# Tuning a minibinder against a single-stranded DNA-binding protein

The target is the single-stranded DNA-binding protein from Pasteurellaceae.

Target sequence: MKDLSNYLLKVEILPDSKVVERSGVSEKTGKEWHIKTQQAYIHLGKPYPSEFKIKVPDGSEPYPEGFYYLHPLSFKVSSYLDNIQLNDIVLIPVDEY

Starting binder sequence: SLERMARDVLEFIRDDLGEEYARAYQNSLRKYRERGIPGMSFDLFLRVWATYAAALAYERRQQ

Modelled complex:
Amino acid sequence: MKDLSNYLLKVEILPDSKVVERSGVSEKTGKEWHIKTQQAYIHLGKPYPSEFKIKVPDGSEPYPEGFYYLHPLSFKVSSYLDNIQLNDIVLIPVDEY
Amino acid sequence: SLERMARDVLEFIRDDLGEEYARAYQNSLRKYRERGIPGMSFDLFLRVWATYAAALAYERRQQ
């Protein structure tokens, strides 16, 4: 089995990662909405990681500090399997791999 | 080298996920080399495939 560890995209959650929670009521539909995001960094094989925000499901805890790989649910793949895009990011701790 | 990574990714996919995924990867790689993908370097393209393939293999081991 070939080891891909050095090629994998990694996500880093810092000890002081900011978590932002917003909510409101849609003026159009009257429905409540909730959004919770957590600050993270993705390592793309370059010297500096890129900042991004991860959606945290309502009622769930933010990710603890550490390094993570991407769960398959993070990917949206075309019906012909020839195009891969990132969707809502879901993380797996590197220790679980 | 990026060509080494491309080969390593193919070997992993074929060995751990099977020929259907290997063909899909090779088709995607061929299309990338012909046209590219706006905003996606070859390095990133390969890492996305590597990450997706590794994640699928991990999920299969959990079953």

Each effect reported here rests on how a structure prediction model rates the interface, so structures and outcomes alike are computed rather than measured.

## 1. Y52Q

The first candidate, Y52Q in the binder's helix 3, is predicted to bind more weakly than the starting design. Tyrosine lies against a hydrophobic patch formed by target F75, V77 and I84. Glutamine keeps F75 and reaches Y80 but lets go of V77 and I84, suggesting that a polar amide covers this patch less well than an aromatic ring.

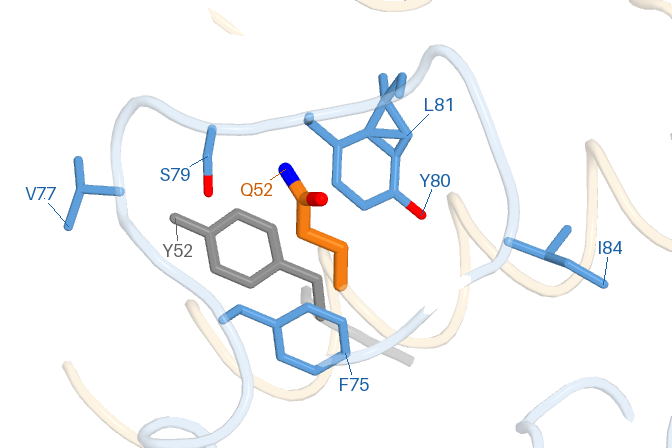
Y52Q beside target F75, V77, Y80 and I84, with the old side chain in gray, the new one in orange and target residues in blue. Throughout, dashed lines are the polar contacts of just the one model drawn; a bond that most other predictions lack is treated as absent in the text.

## 2. T51S

With T51S, one position earlier, the binder is predicted to bind more tightly. Serine preserves the hydrogen bond to the target's L9 backbone and the packing against L9 and F75, giving up only L70. Nearby, binder A54 gains packing and a backbone hydrogen bond with target Y97. Removing threonine's methyl group may let the helix settle more comfortably. This candidate becomes the running best.

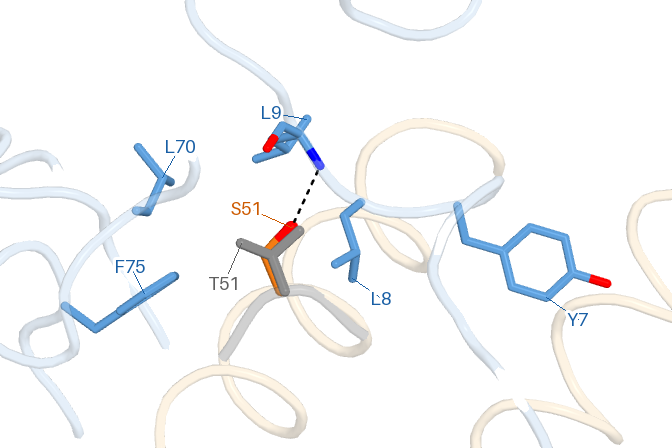
T51S among target L9, L70 and F75.

## 3. A24T, S28K, D43I and A55W

Combining A24T, S28K, D43I and A55W gives a candidate predicted to bind far more weakly. In helix 2, T24 loses target L81, and K28 loses serine's hydrogen bond to the target's D82 backbone. In helix 3, W55 spreads across target H71, P72, I92 and Y97, while binder Y58 parts from I92. Crowding by tryptophan is plausible, though no mutation is isolated.

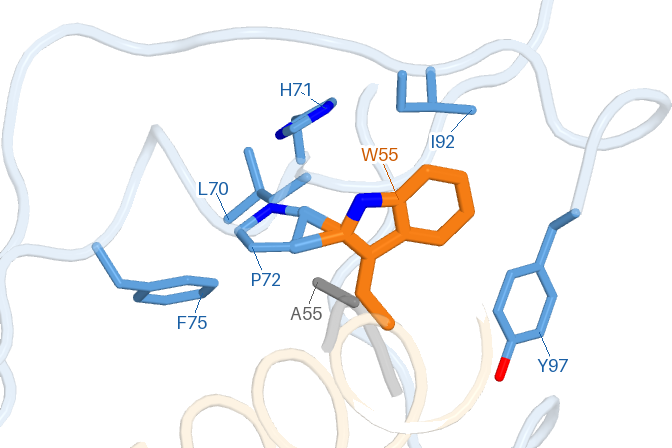
A55W with target H71, P72, I92 and Y97.

## 4. D16N

D16N, in helix 1, leaves predicted binding about the same. Aspartate rests against target M1, whereas asparagine finds no lasting partner. Neither the charge nor that contact seems important, and the running best keeps D16.

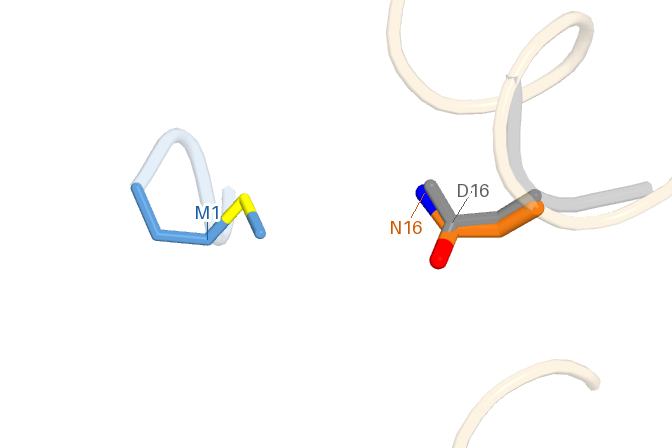
D16N near target M1.

## 5. R4S

The R4S candidate is predicted to bind about as tightly as the running best. Both side chains only graze target Y7 from helix 1, so there is probably little to lose by shortening the arginine. The mutation is not kept.

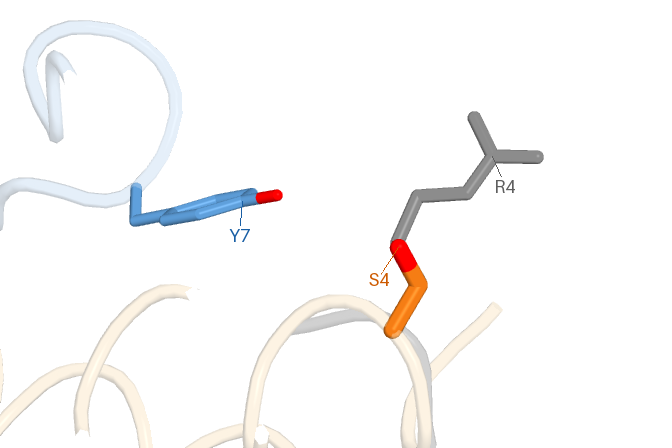
R4S next to target Y7.

## 6. V9I, D43S, V48I and A54S

Together, V9I, D43S, V48I and A54S are predicted to make the design bind more tightly. In helix 3, S54 adds a side-chain hydrogen bond to target Y97 while retaining the backbone one and its contact with target L8. I48 meets target I84 as valine did, I9 still just brushes target L4, and S43 has no regular partner.

The new hydrogen bond is an appealing explanation, but the credit belongs to the group. All four mutations join T51S in the running best.

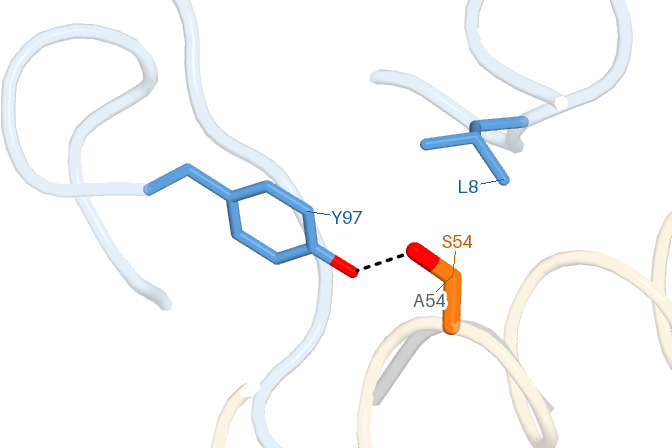
A54S alongside target L8 and Y97.

## 7. E11P, I37A, R47F and Y52R

A candidate carrying E11P, I37A, R47F and Y52R is predicted to bind far more weakly. No reliable complex emerges, so only the old contacts offer clues. Phenylalanine cannot reproduce R47's hydrogen bonds to the target backbone at N6 and Y7, and R52 would bring a charge to the hydrophobic patch. Proline may also disrupt helix 1.

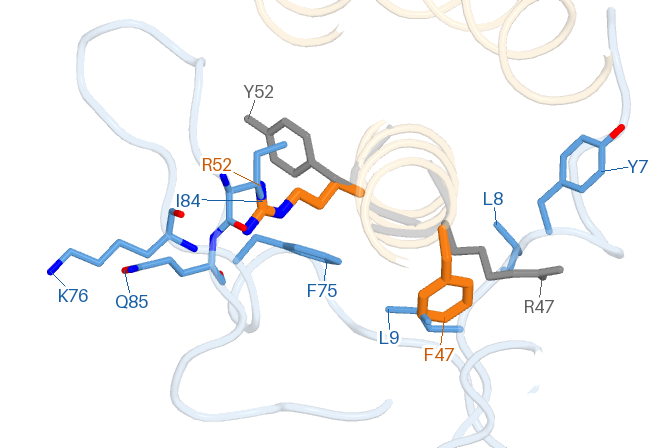
R47F and Y52R laid onto the earlier design's pose, near target Y7, L9, F75 and I84.

## 8. E59K

Reversing a charge near the end of helix 3 with E59K makes no clear difference to predicted binding. Either side chain leans on target P72, a contact that probably depends on the carbon stem more than the charged tip. Binder I48 and Y58 pick up contacts without evident benefit, and E59 stays.

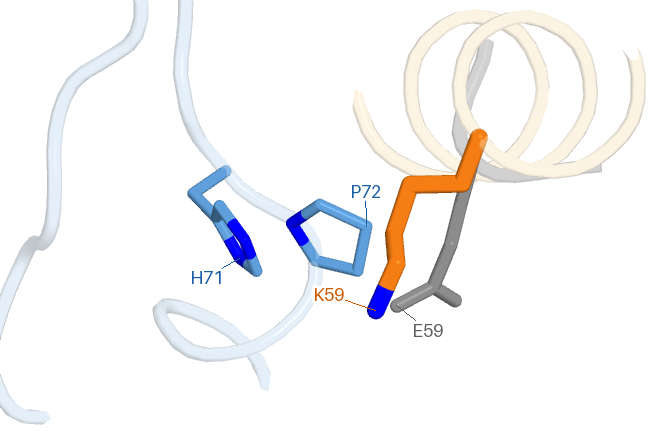
E59K beside target H71 and P72.

## 9. Y52T

With Y52T alone, the design is predicted to bind far more weakly. Threonine still touches target F75 and I84 but no longer reaches V77, and binder Y58 loses target I92. As with glutamine, incomplete coverage of the patch is a likely cause. Threonine's branching near the backbone may also suit the helix poorly.

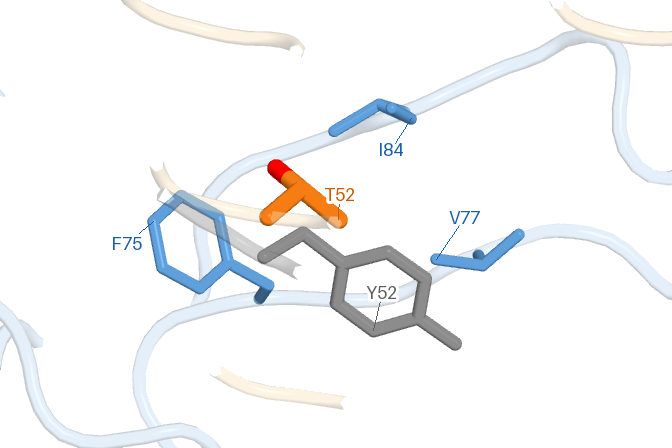
Y52T facing target F75, V77 and I84.

## 10. A24G, S28N, R47K and A55V

The combination of A24G, S28N, R47K and A55V is predicted to bind much more weakly. K47 keeps target L9 but loses arginine's hydrogen bonds to the N6 and Y7 backbone, and G24 scarcely reaches target L81. V55 lacks alanine's backbone hydrogen bond to target Y97. N28 does gain hydrogen bonds to the target backbone at D82 and N83, apparently too little to compensate.

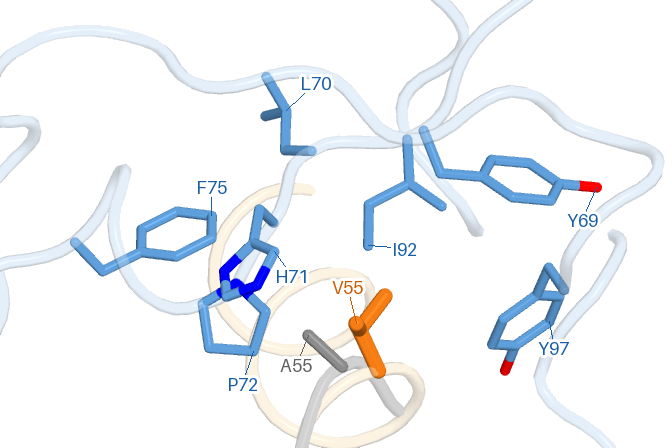
A55V with target P72, I92 and Y97.

## 11. F12M, A24M, I48M and W49I

Predicted binding holds about level with F12M, A24M, I48M and W49I. M48 extends beyond target I84 to L9, F75, Q85 and L86, and M24 adds target Y80. Meanwhile, M12 loses target K2, and I49 only skims I84, where tryptophan was packed. Gains may offset losses, or these positions may simply accept varied hydrophobic side chains. The running best is unchanged.

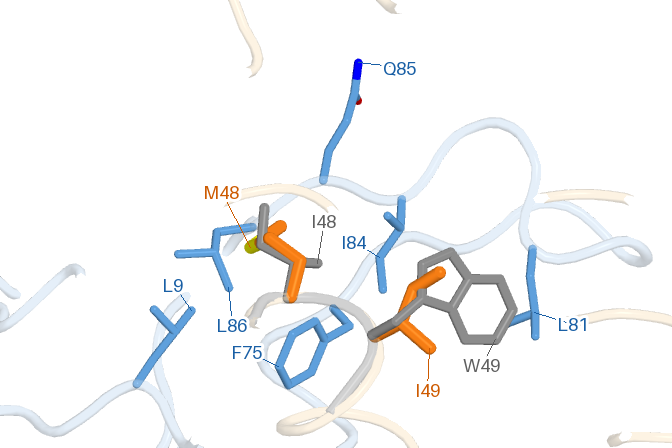
I48M and W49I among target L9, F75, I84, Q85 and L86.

## 12. A24M, R35D, I48L and Y52D

With A24M, R35D, I48L and Y52D, the binder is predicted to bind far more weakly, and its placement becomes uncertain. Y52D is the leading suspect, since burying a carboxylate against target F75, V77 and I84 should be costly, and both single mutations of Y52 weaken predicted binding. The other mutations may still contribute.

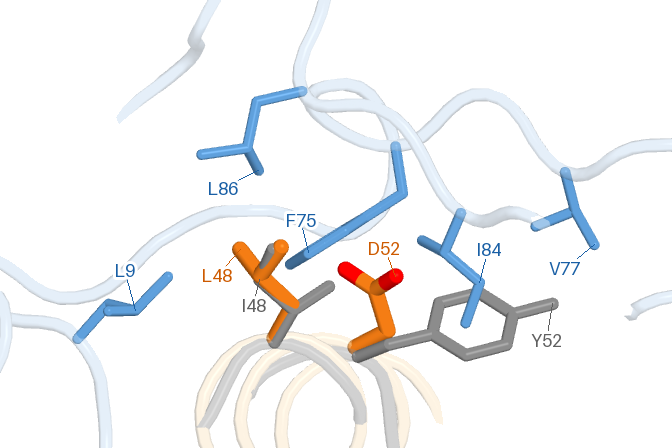
Y52D and I48L overlaid on the earlier design's pose, by target F75, V77 and I84.

## 13. D8N

The helix 1 mutation D8N is predicted to leave binding essentially unchanged. Asparagine gives up the salt bridge with target K2 but still sits against K2 and Y7 and hydrogen bonds to Y7. The charge therefore looks dispensable when shape and hydrogen bonding are preserved. The running best retains D8.

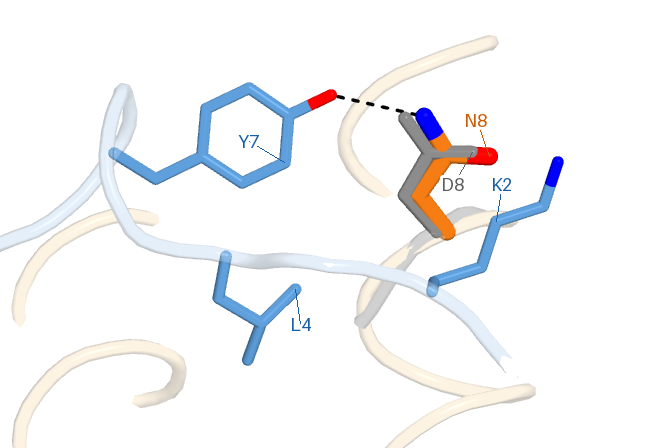
D8N with target K2, L4 and Y7.

## 14. R4Y, D8H, I9W and A24W

Introducing R4Y, D8H, I9W and A24W yields a design predicted to bind far more weakly, with no dependable bound structure. The rings replace D8, which engages target K2 and Y7, A24, which sits against target L81, and residues with only glancing contacts. Their bulk might crowd the interface or the binder's own core, but the contacts cannot settle this.

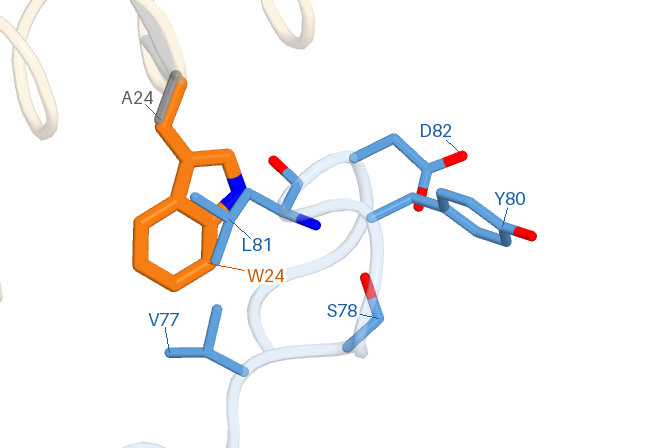
A24W placed on the earlier design's pose, near target Y80, L81 and D82.

## 15. M5F, E11N, F12G and D16R

This candidate changes helix 1 through M5F, E11N, F12G and D16R, and is predicted to bind much more weakly. Its position on the target is unresolved. Glycine removes the ring that covers target K2 and L4 and may loosen the helix, while F5 alters a residue that rests on target Y7. Their separate effects are unknown.

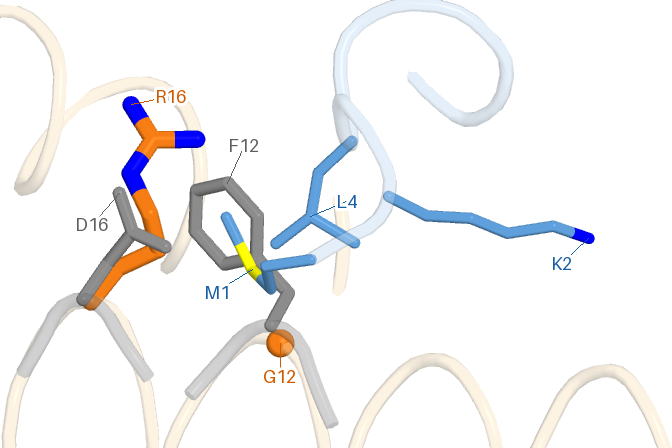
F12G and D16R with target M1, K2 and L4.

## 16. F12Y, L44I, I48P and Y58H

After F12Y, L44I, I48P and Y58H, predicted binding is far weaker, and no convincing arrangement of the complex appears. P48 replaces a residue touching target I84 and could distort helix 3, which supplies much of the interface. H58 may also cover target I92 and Y97 less well than tyrosine.

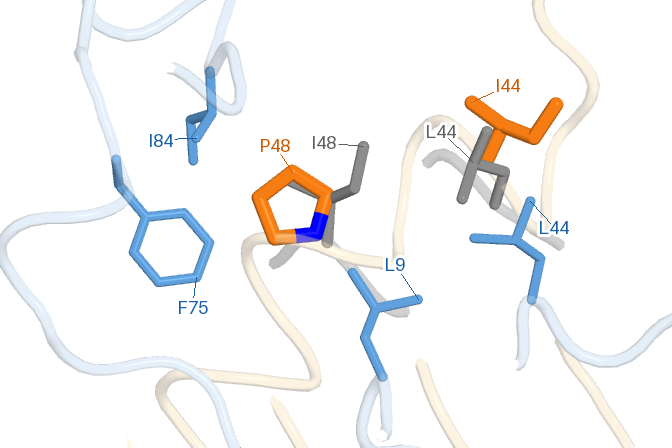
I48P and L44I mapped onto the earlier design's pose, with target L9, L44, F75 and I84.

## 17. A55Y

The single mutation A55Y is predicted to make the design bind far more weakly. Tyrosine touches target P72, I92 and Y97, but the backbone hydrogen bonds from binder positions 54 and 55 to Y97 disappear. S51 also loses its packing against target L9, and S54 against target L8. A larger side chain probably shifts helix 3 out of its close fit, which agrees with the candidates containing W55 and V55.

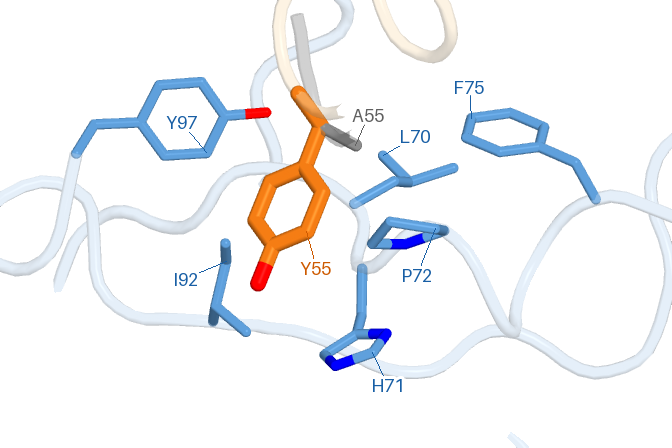
A55Y among target P72, I92 and Y97.

## 18. D8E, Y52L, S54P and A55I

The candidate with D8E, Y52L, S54P and A55I is predicted to bind far more weakly and cannot be placed reliably. E8 lengthens a side chain that meets target K2 and Y7, L52 removes the aromatic ring, and I55 adds bulk beside target P72. P54 removes the hydroxyl that bonds to target Y97 and may bend helix 3. Any of these could contribute.

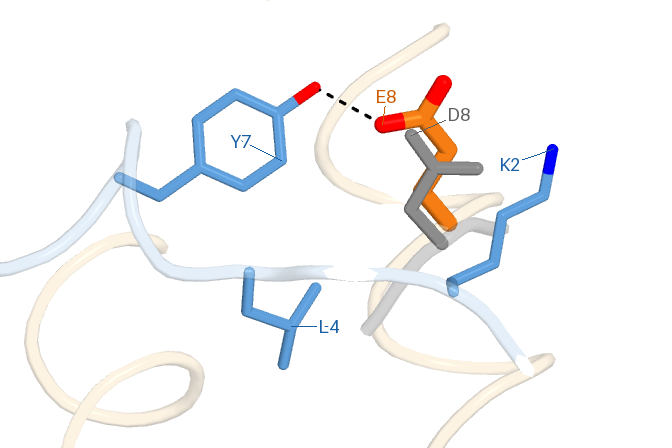
D8E near target K2, L4 and Y7.

## What this target wants from a binder

The best design overall is candidate 6, which carries V9I, D43S, V48I, T51S and A54S. It is predicted to bind far more tightly than the start, with a confidently modelled interface.

Final binder sequence: SLERMARDILEFIRDDLGEEYARAYQNSLRKYRERGIPGMSFSLFLRIWASYASALAYERRQQ

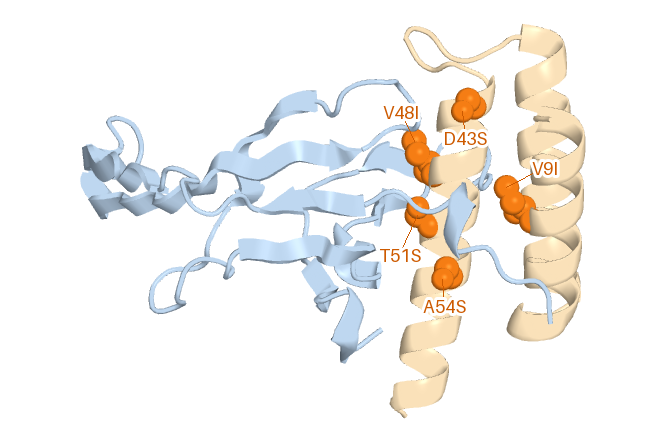
The final complex, with the target in pale blue, the binder in pale orange and side chains that differ from the start as orange spheres.

The predictions favor an interface built around helix 3, with a large aromatic residue among small neighbors. Binder Y52 spans target F75, V77 and I84. Serine is preferred to threonine at 51, where it bonds to the target's L9 backbone, and alanine suits the close approach of 55 to target P72 and Y97. Single mutations support each of these choices.

Evidence from grouped mutations is less direct. It points to serine at binder position 54 for bonding to target Y97, arginine at 47 for the target's N6 and Y7 backbone, and a hydrophobic side chain at 48 against target I84. Binder Y58 may matter too, since several candidates with weaker predicted binding lose its contact with target I92.

Elsewhere on the binder, position 8 accepts aspartate or asparagine for its hydrogen bond to target Y7, and the charge changes tried at 4, 16 and 59 matter little. The predictions argue against replacing Y52 or enlarging A55 and, less certainly, against putting proline or glycine in the helices. Extra contacts offer no assurance of tighter predicted binding, especially when they come at the expense of backbone hydrogen bonds.